# Designing a minibinder against ribosomal protein uL23

The target was uL23, a mammalian protein of the large ribosomal subunit that lies near the exit of the polypeptide tunnel. The site comprised two helical stretches and their neighboring loops, including the C-terminal tail.

Target sequence: MFRRQKEKTGLEALYLGNSKWKSAPRRNKLDHYAIIKFPLTTESAMKKIEDNNTLVFIVDVQANKHQITQAVKKLYDMDVAKVNTLIRPDEEKQAYVQLAPDYDALDVANKIGII

Starting binder, 64 residues: SDEEKEEEIKRLIMLIKIYFRIMKKIYKLINSKNGDKKKLKRLIRIAKDLAKKIKELIKIIANQ

A model of the two together, with the target as the first chain:
Amino acid sequence: MFRRQKEKTGLEALYLGNSKWKSAPRRNKLDHYAIIKFPLTTESAMKKIEDNNTLVFIVDVQANKHQITQAVKKLYDMDVAKVNTLIRPDEEKQAYVQLAPDYDALDVANKIGII
Amino acid sequence: SDEEKEEEIKRLIMLIKIYFRIMKKIYKLINSKNGDKKKLKRLIRIAKDLAKKIKELIKIIANQ
């Protein structure tokens, strides 16, 4: 569970601020974690959760793997083993976030309402 | 609305599919002589939570 119910799930609590990086550095770092847009709930994404300990997200196309890793750690309080990304035909970036072995993607998905 | 009911039914079907896949994994772990007991307990807990969600969703759909 990621925190406050207004900031609740990371996707609803995130946003990007393009002017914050100098005036409020701590705030700018939080706004950078608005990288995660939403989890996918497709059949194939569910199978990744069940079989590969992996959550699938749509993320900011400009985000690199390290930024995605930090955003997921911050939003969902879990360790990430690795991130793979691809660019979809609609030019959105899709991230496959494999959790560390001591975290269970299916349990996380159950808790955050993906399932 | 009809769209809302259709979406709830799609979610119900998805949850039922996930539930059976989890039960299949539980069955395989029980039949494995060197199965991961921590994983088995976790899967059983998740399956119980899913069964509860499925039951609640059936009630919601039935009351529409």
């Amino acid at each position: 569970m990621f925190r406050r119910q207004k900031e609740k799930t990371g996707l609803e609590a995130l946003y990007l601020g393009n002017s914050k990086w100098k005036s409020a550095p701590r705030r700018n770092k939080l706004d950078h974690y608005a990288i995660i847009k939403f989890p996918l709930t497709t059949e194939s994404a569910m199978k990744k959760i069940e079989d590969n300990n992996t959550l699938v997200f749509i993320v900011d196309v400009q985000a690199n793997k390290h930024q995605i890793t930090q955003a997921v750690k911050k939003l969902y309080d879990m360790d990430v083993a690795k991130v793979n990304t691809l660019i979809r035909p609609d030019e959105e970036k899709q991230a496959y976030v494999q959790l560390a072995p001591d975290y269970d993607a299916l349990d996380v998905a159950n808790k955050i309402g993906i399932i | 609305s009809d769209e809302e009911k259709e979406e709830e039914i799609k979610r119900l079907i998805m949850l039922i599919k996930i539930y059976f896949r989890i039960m299949k994994k539980i069955y395989k772990l029980i039949n494995s002589k060197n199965g991961d007991k921590k994983k088995l307990k976790r899967l059983i807990r998740i399956a119980k939570d899913l069964a509860k969600k499925i039951k609640e969703l059936i009630k919601i759909i039935a009351n529409q």

On the target, one helix presented E43, M46, K47, E50 and D51, just after T41 and T42. The other presented L106, D107 and N110, between D104 and the tail of G113, I114 and I115. The binder lay against this surface with two helices of its own.

All structures here were models of the complex, and all binding outcomes were predictions drawn from them, not measurements. Each candidate carried one or more binder mutations and was compared with the baseline, the best design up to that point.

## The hydrophobic patch and the target's tail

The first candidate, R11→E/I46→A, was predicted to bind much more weakly than the starting design, and the model could not place it reliably. Binder R11, on helix 1, had grazed the target's tail, while I46, on helix 2, had packed against target L106 and D107. Alanine would remove most of that packing, and glutamate would bring negative charge near the tail's carbonyl oxygens. Either could have been responsible.

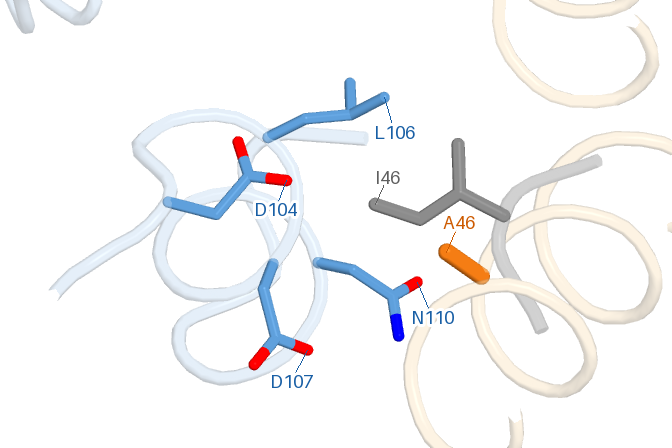
I46→A near target D104, L106, D107 and N110, with the old side chain in gray, the new one in orange and target residues in blue. Throughout, dashed lines are the polar contacts of just the one model drawn; some don't hold up in repeat predictions, and the text doesn't count them.

With I18→T/K25→F, both on helix 1, computed binding fell sharply and no dependable pose emerged. Binder I18 had rested on target M46, and K25 had formed a salt bridge with target D51 and a hydrogen bond to the backbone of target E50. Threonine put a hydroxyl into a nonpolar contact, and phenylalanine could make neither of the lysine's bonds.

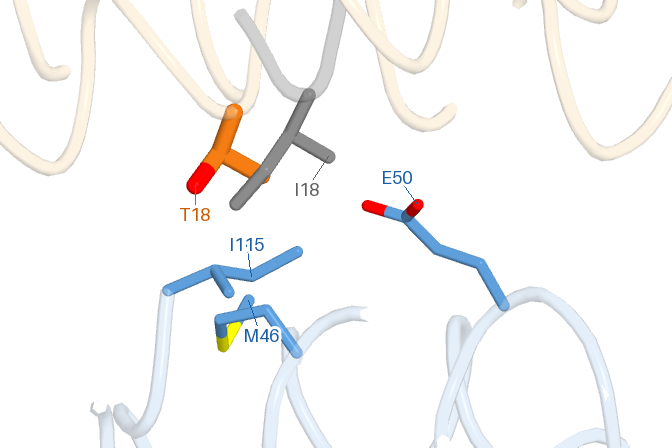
I18→T with target M46, E50 and I115.

I18→Y alone came out far behind in the prediction, again without a trustworthy pose. The likely reason was size: an aromatic ring may not have fitted where isoleucine had met target M46.

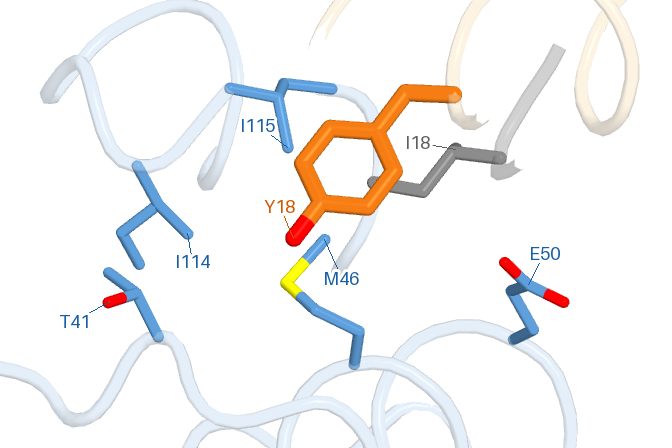
I18→Y among target T41, M46, E50, I114 and I115.

L50→A, on helix 2, was predicted to be harmful. Neither side chain touched the target consistently, yet binder I22 lost its packing against target L106. The leucine may have helped hold the binder's helices in position, an indirect role that alanine was too small to fill.

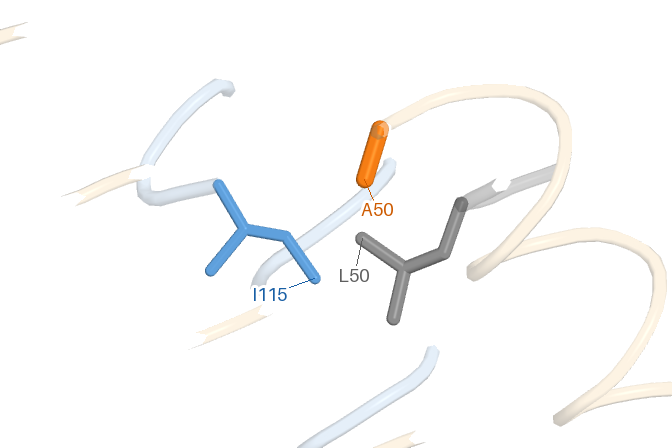
L50→A and target I115.

The candidate R11→H/D49→N was less likely to bind, by the model, and its placement was uncertain. Histidine shortened the side chain reaching toward the target's tail. Asparagine removed the charge from binder D49, on helix 2, which had hydrogen-bonded to target N110. This pair could not separate the two effects.

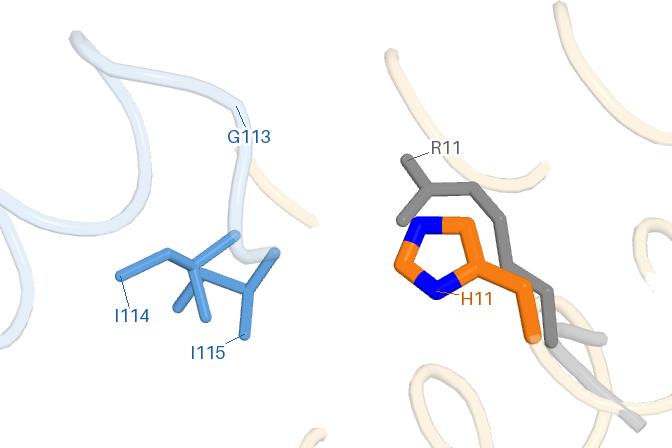
R11→H beside target G113, I114 and I115.

I18→V was predicted to bind much more tightly and became the baseline. Valine, one carbon smaller than isoleucine, still packed on target M46. Elsewhere, binder R11 gained hydrogen bonds to the backbone of target G113 and I114, and binder L50 now packed on target I115. The smaller side chain probably let the binder settle closer to the tail. A preference for something small and nonpolar would also fit the results with tyrosine and threonine, though threonine was never tried alone.

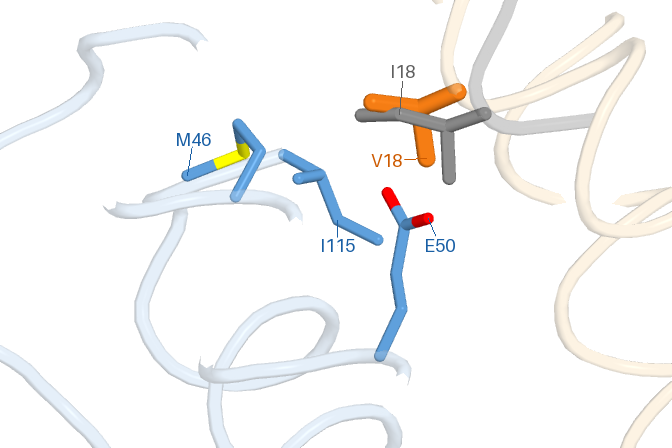
I18→V with target M46, E50 and I115.

## The polar contacts

Computed binding dropped steeply for R21→Q/R45→K/K53→I, which the model could not dock with confidence. On helix 1, binder R21 had made salt bridges to target E43 and E50. On helix 2, R45 had paired with target D107, and K53 had hydrogen-bonded to target N110 and the backbone of I115, also packing on the latter. The mutations removed two positive charges and shortened the reach of a third, so no single one could be blamed.

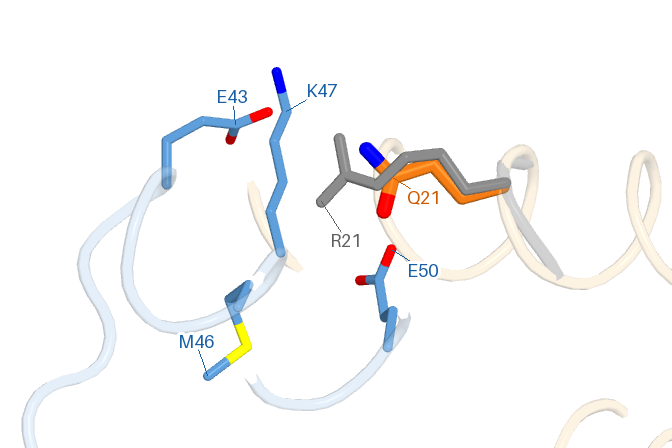
R21→Q, laid onto the baseline's pose, with target E43, M46, K47 and E50.

D49→N on its own was predicted to be very harmful. The asparagine only brushed target N110, where aspartate had made a hydrogen bond. Binder I46 also lost its packing on that residue, and binder K53 lost its hydrogen bonds to both its side chain and its backbone. Since aspartate and asparagine are nearly the same shape, the carboxylate seemed to matter. It may have accepted the target's hydrogen bond while also holding K53, one helical turn away, in place.

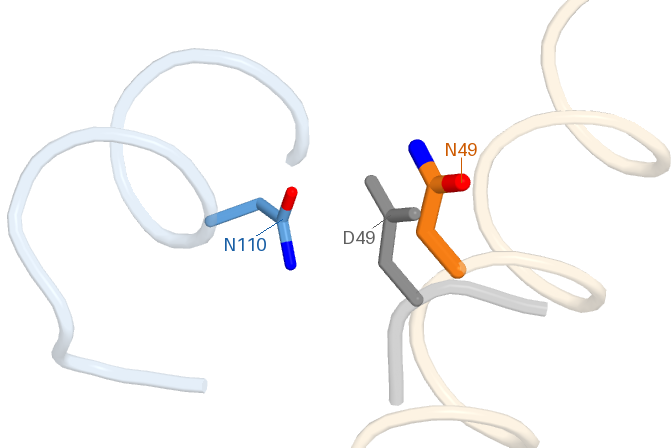
D49→N facing target N110.

## The margins of the interface and the helix 2 face

K10→E/K17→R/E56→I came out ahead in the prediction, and all three mutations were carried forward. Binder positions 10, on helix 1, and 56, on helix 2, had no lasting contact with the target before or after. At position 17, arginine skimmed target E43 just as lysine had. The contacts did not explain the gain.

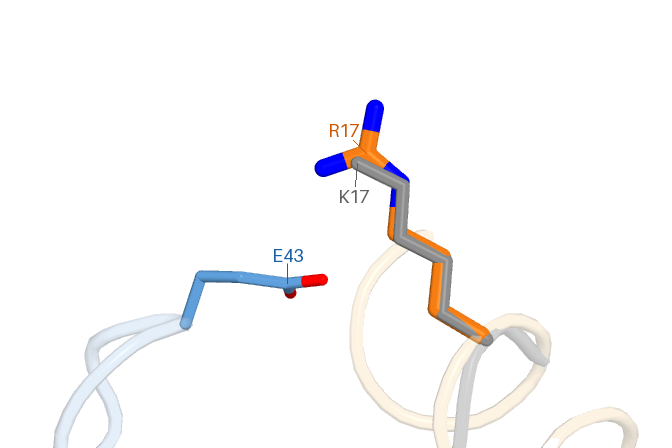
K17→R near target E43.

The candidate L15→I/R17→Y/L43→I was predicted to bind far more weakly. Binder position 15, on helix 1, still packed on target I115, but position 17 lost its light touch on target E43, and position 43, on helix 2, lost its own on target L106. The hydrogen bond from binder R11 to target I114 also disappeared. Isoleucine branches closer to the backbone than leucine, which may have disturbed the fit, and tyrosine removed a positive charge.

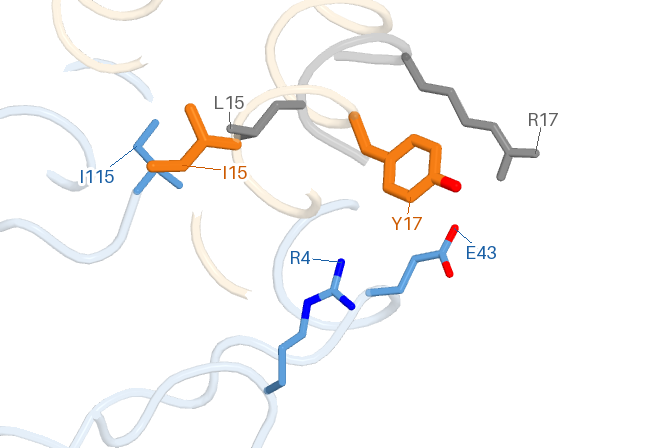
L15→I and R17→Y with target R4, E43 and I115.

R42→L/L50→I, both on helix 2, left computed binding about the same, and the baseline was kept. Binder L42 still packed on target D104 and D107, while binder K39 took over the salt bridge to D104, perhaps compensating for the arginine. Binder I50 maintained the packing on target I115. Binder R11 lost its bond to target I114, and binder R45 came close to the like charge of target K111, without an evident net cost.

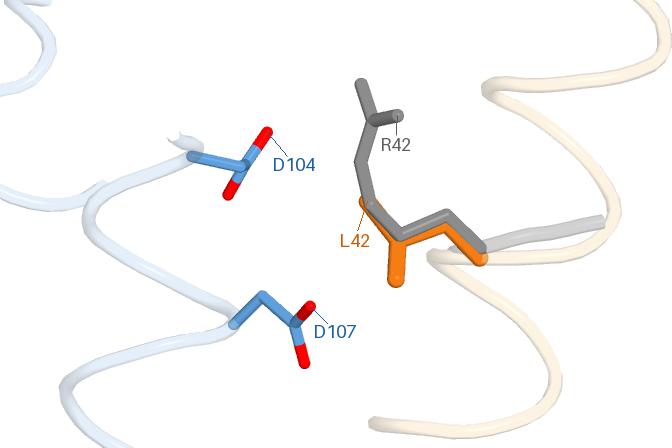
R42→L against target D104 and D107.

D49→S/L50→F/K53→Y was much less likely to bind, by the model, which found no convincing arrangement for it. These three helix 2 positions had together engaged target N110 and I115. The candidate gave up both the carboxylate and the lysine's amino group, and it probably crowded the target's tail with two rings.

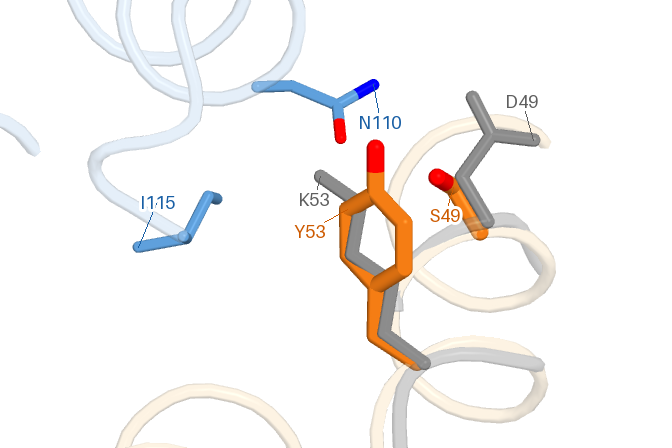
K53→Y and D49→S, laid onto the baseline's pose, with target N110 and I115.

For I22→T/R42→L/L50→F, computed binding went down a long way and the pose was unresolved. Leucine at binder position 42 had been tolerated in another combination, so suspicion fell on the other two mutations. Threonine weakened the nonpolar surface that binder I22, on helix 1, had offered target L106, and phenylalanine may have been too bulky against target I115.

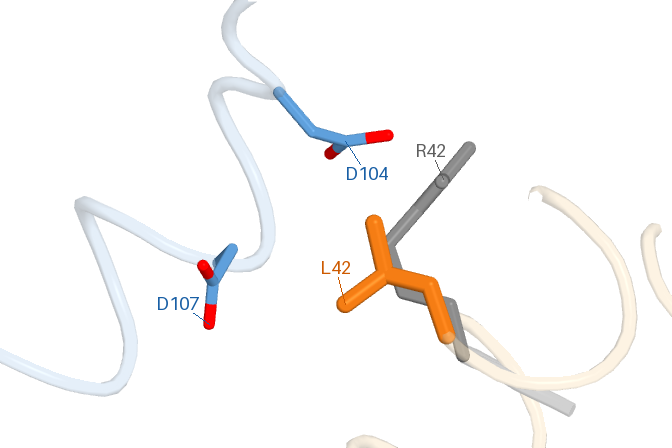
R42→L alongside target D104 and D107.

K25→Y/I46→Y fell far behind in the prediction and could not be positioned reliably. Tyrosine at binder position 25 could not keep the salt bridge to target D51. At position 46, it brought a large ring to where isoleucine had fitted against target L106, D107 and N110. Lost charge, crowding or both could have accounted for the result.

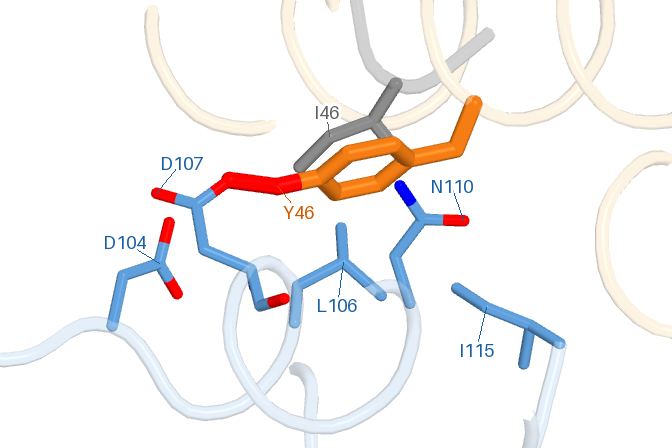
I46→Y among target D104, L106, D107, N110 and I115.

## Helix 1 and the target surface from T41 to D51

R17→Y alone was predicted to bind more weakly. The binder's arginine had made only glancing contact with target E43, and tyrosine made no regular contact at all. A positive charge near this acidic surface may have helped even without a salt bridge. The loss was smaller than with L15→I/R17→Y/L43→I, suggesting that one or both isoleucines had added to that earlier drop.

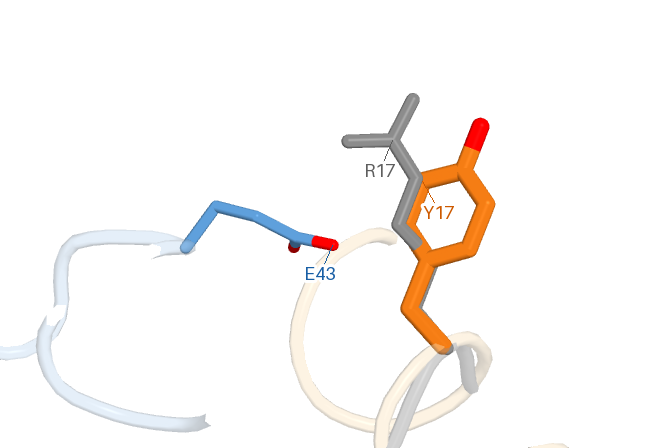
R17→Y near target E43.

L15→Y/R21→Y/R42→M was predicted to be roughly harmless, but it did not replace the baseline. The binder shifted on the target. Its Y15 still packed on target I115, and M42 on target D104 and D107, though without the salt bridge. Binder Y21 gave up the salt bridges to target E43 and E50 and the packing on K47, but it still lay against E50 and hydrogen-bonded to its backbone.

Around these changes, binder R17 formed a salt bridge with target E50, at the price of approaching the positive target K47. Binder K25 exchanged its bonds to target E50 and D51 for packing on L106, and binder R11 let go of target I114. The new contacts apparently balanced the lost ones.

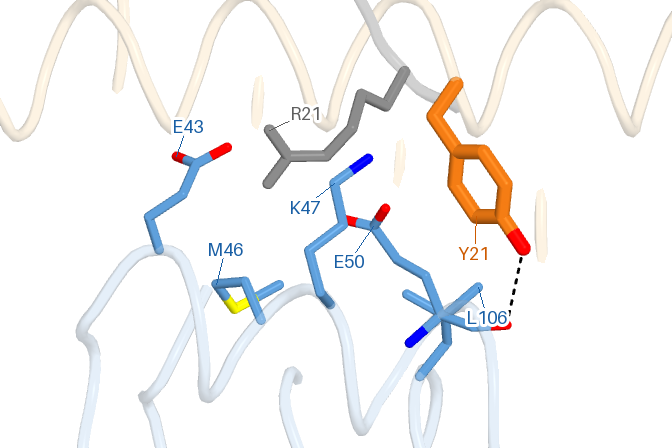
R21→Y with target E43, M46, K47, E50 and L106.

With M14→Q/M23→L, both on helix 1, computed binding went up, and the pair was kept. Binder Q14 preserved the methionine's packing on target M46 and added a hydrogen bond to the backbone of target T41. Binder K25 also gained packing on target E50, while position 23 stayed out of regular contact. Glutamine's nonpolar stem and polar tip plausibly suited the border between M46 and exposed backbone, but neither mutation was tested alone.

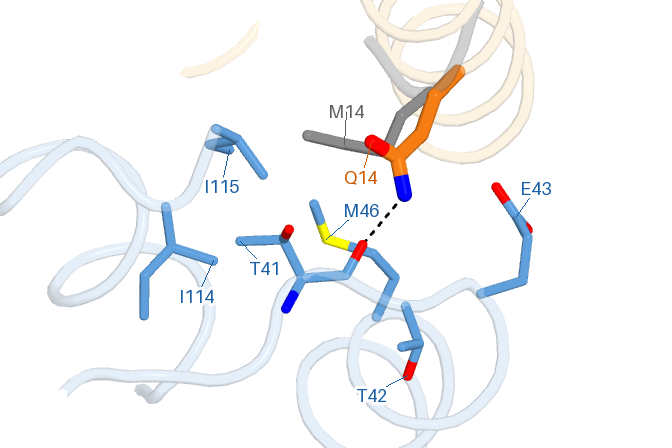
M14→Q among target T41, T42, E43, M46, I114 and I115.

## What the predictions favored at this site

The best design overall carried K10→E/M14→Q/K17→R/I18→V/M23→L/E56→I. It was predicted to bind much more tightly than the starting design, and its interface was modeled with confidence.

Final sequence: SDEEKEEEIERLIQLIRVYFRILKKIYKLINSKNGDKKKLKRLIRIAKDLAKKIKILIKIIANQ

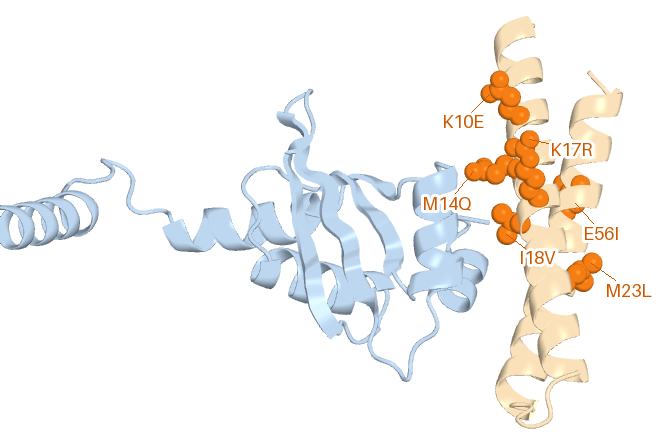
The final complex, with the target in pale blue, the binder in pale orange and side chains that differ from the start as orange spheres.

The predictions favored a closely fitted nonpolar center. Binder V18 lay on target M46, binder I22 and I46 on target L106, and binder L15 and L50 on target I115. The clearest lesson came from position 18, where valine was far ahead of isoleucine and tyrosine far behind.

Around that center, they favored polar groups matched to the target. Binder D49, the best-supported of these, worked with K53 at target N110, while binder Q14 and R11 reached the backbone of target T41 and I114. Positive side chains at binder positions 17, 21, 25, 42 and 45 faced the target's acidic residues. Those at 21, 25 and 42 could lose their salt bridges at little predicted cost in candidates where other contacts formed.

The clearest things to avoid, by the model, were tyrosine at binder positions 17 or 18, asparagine at 49 and alanine at 50. Rings at binder positions 25, 46, 50 or 53, threonine at 18 or 22, and alanine at 46 were also disfavored, though only as parts of combined mutations.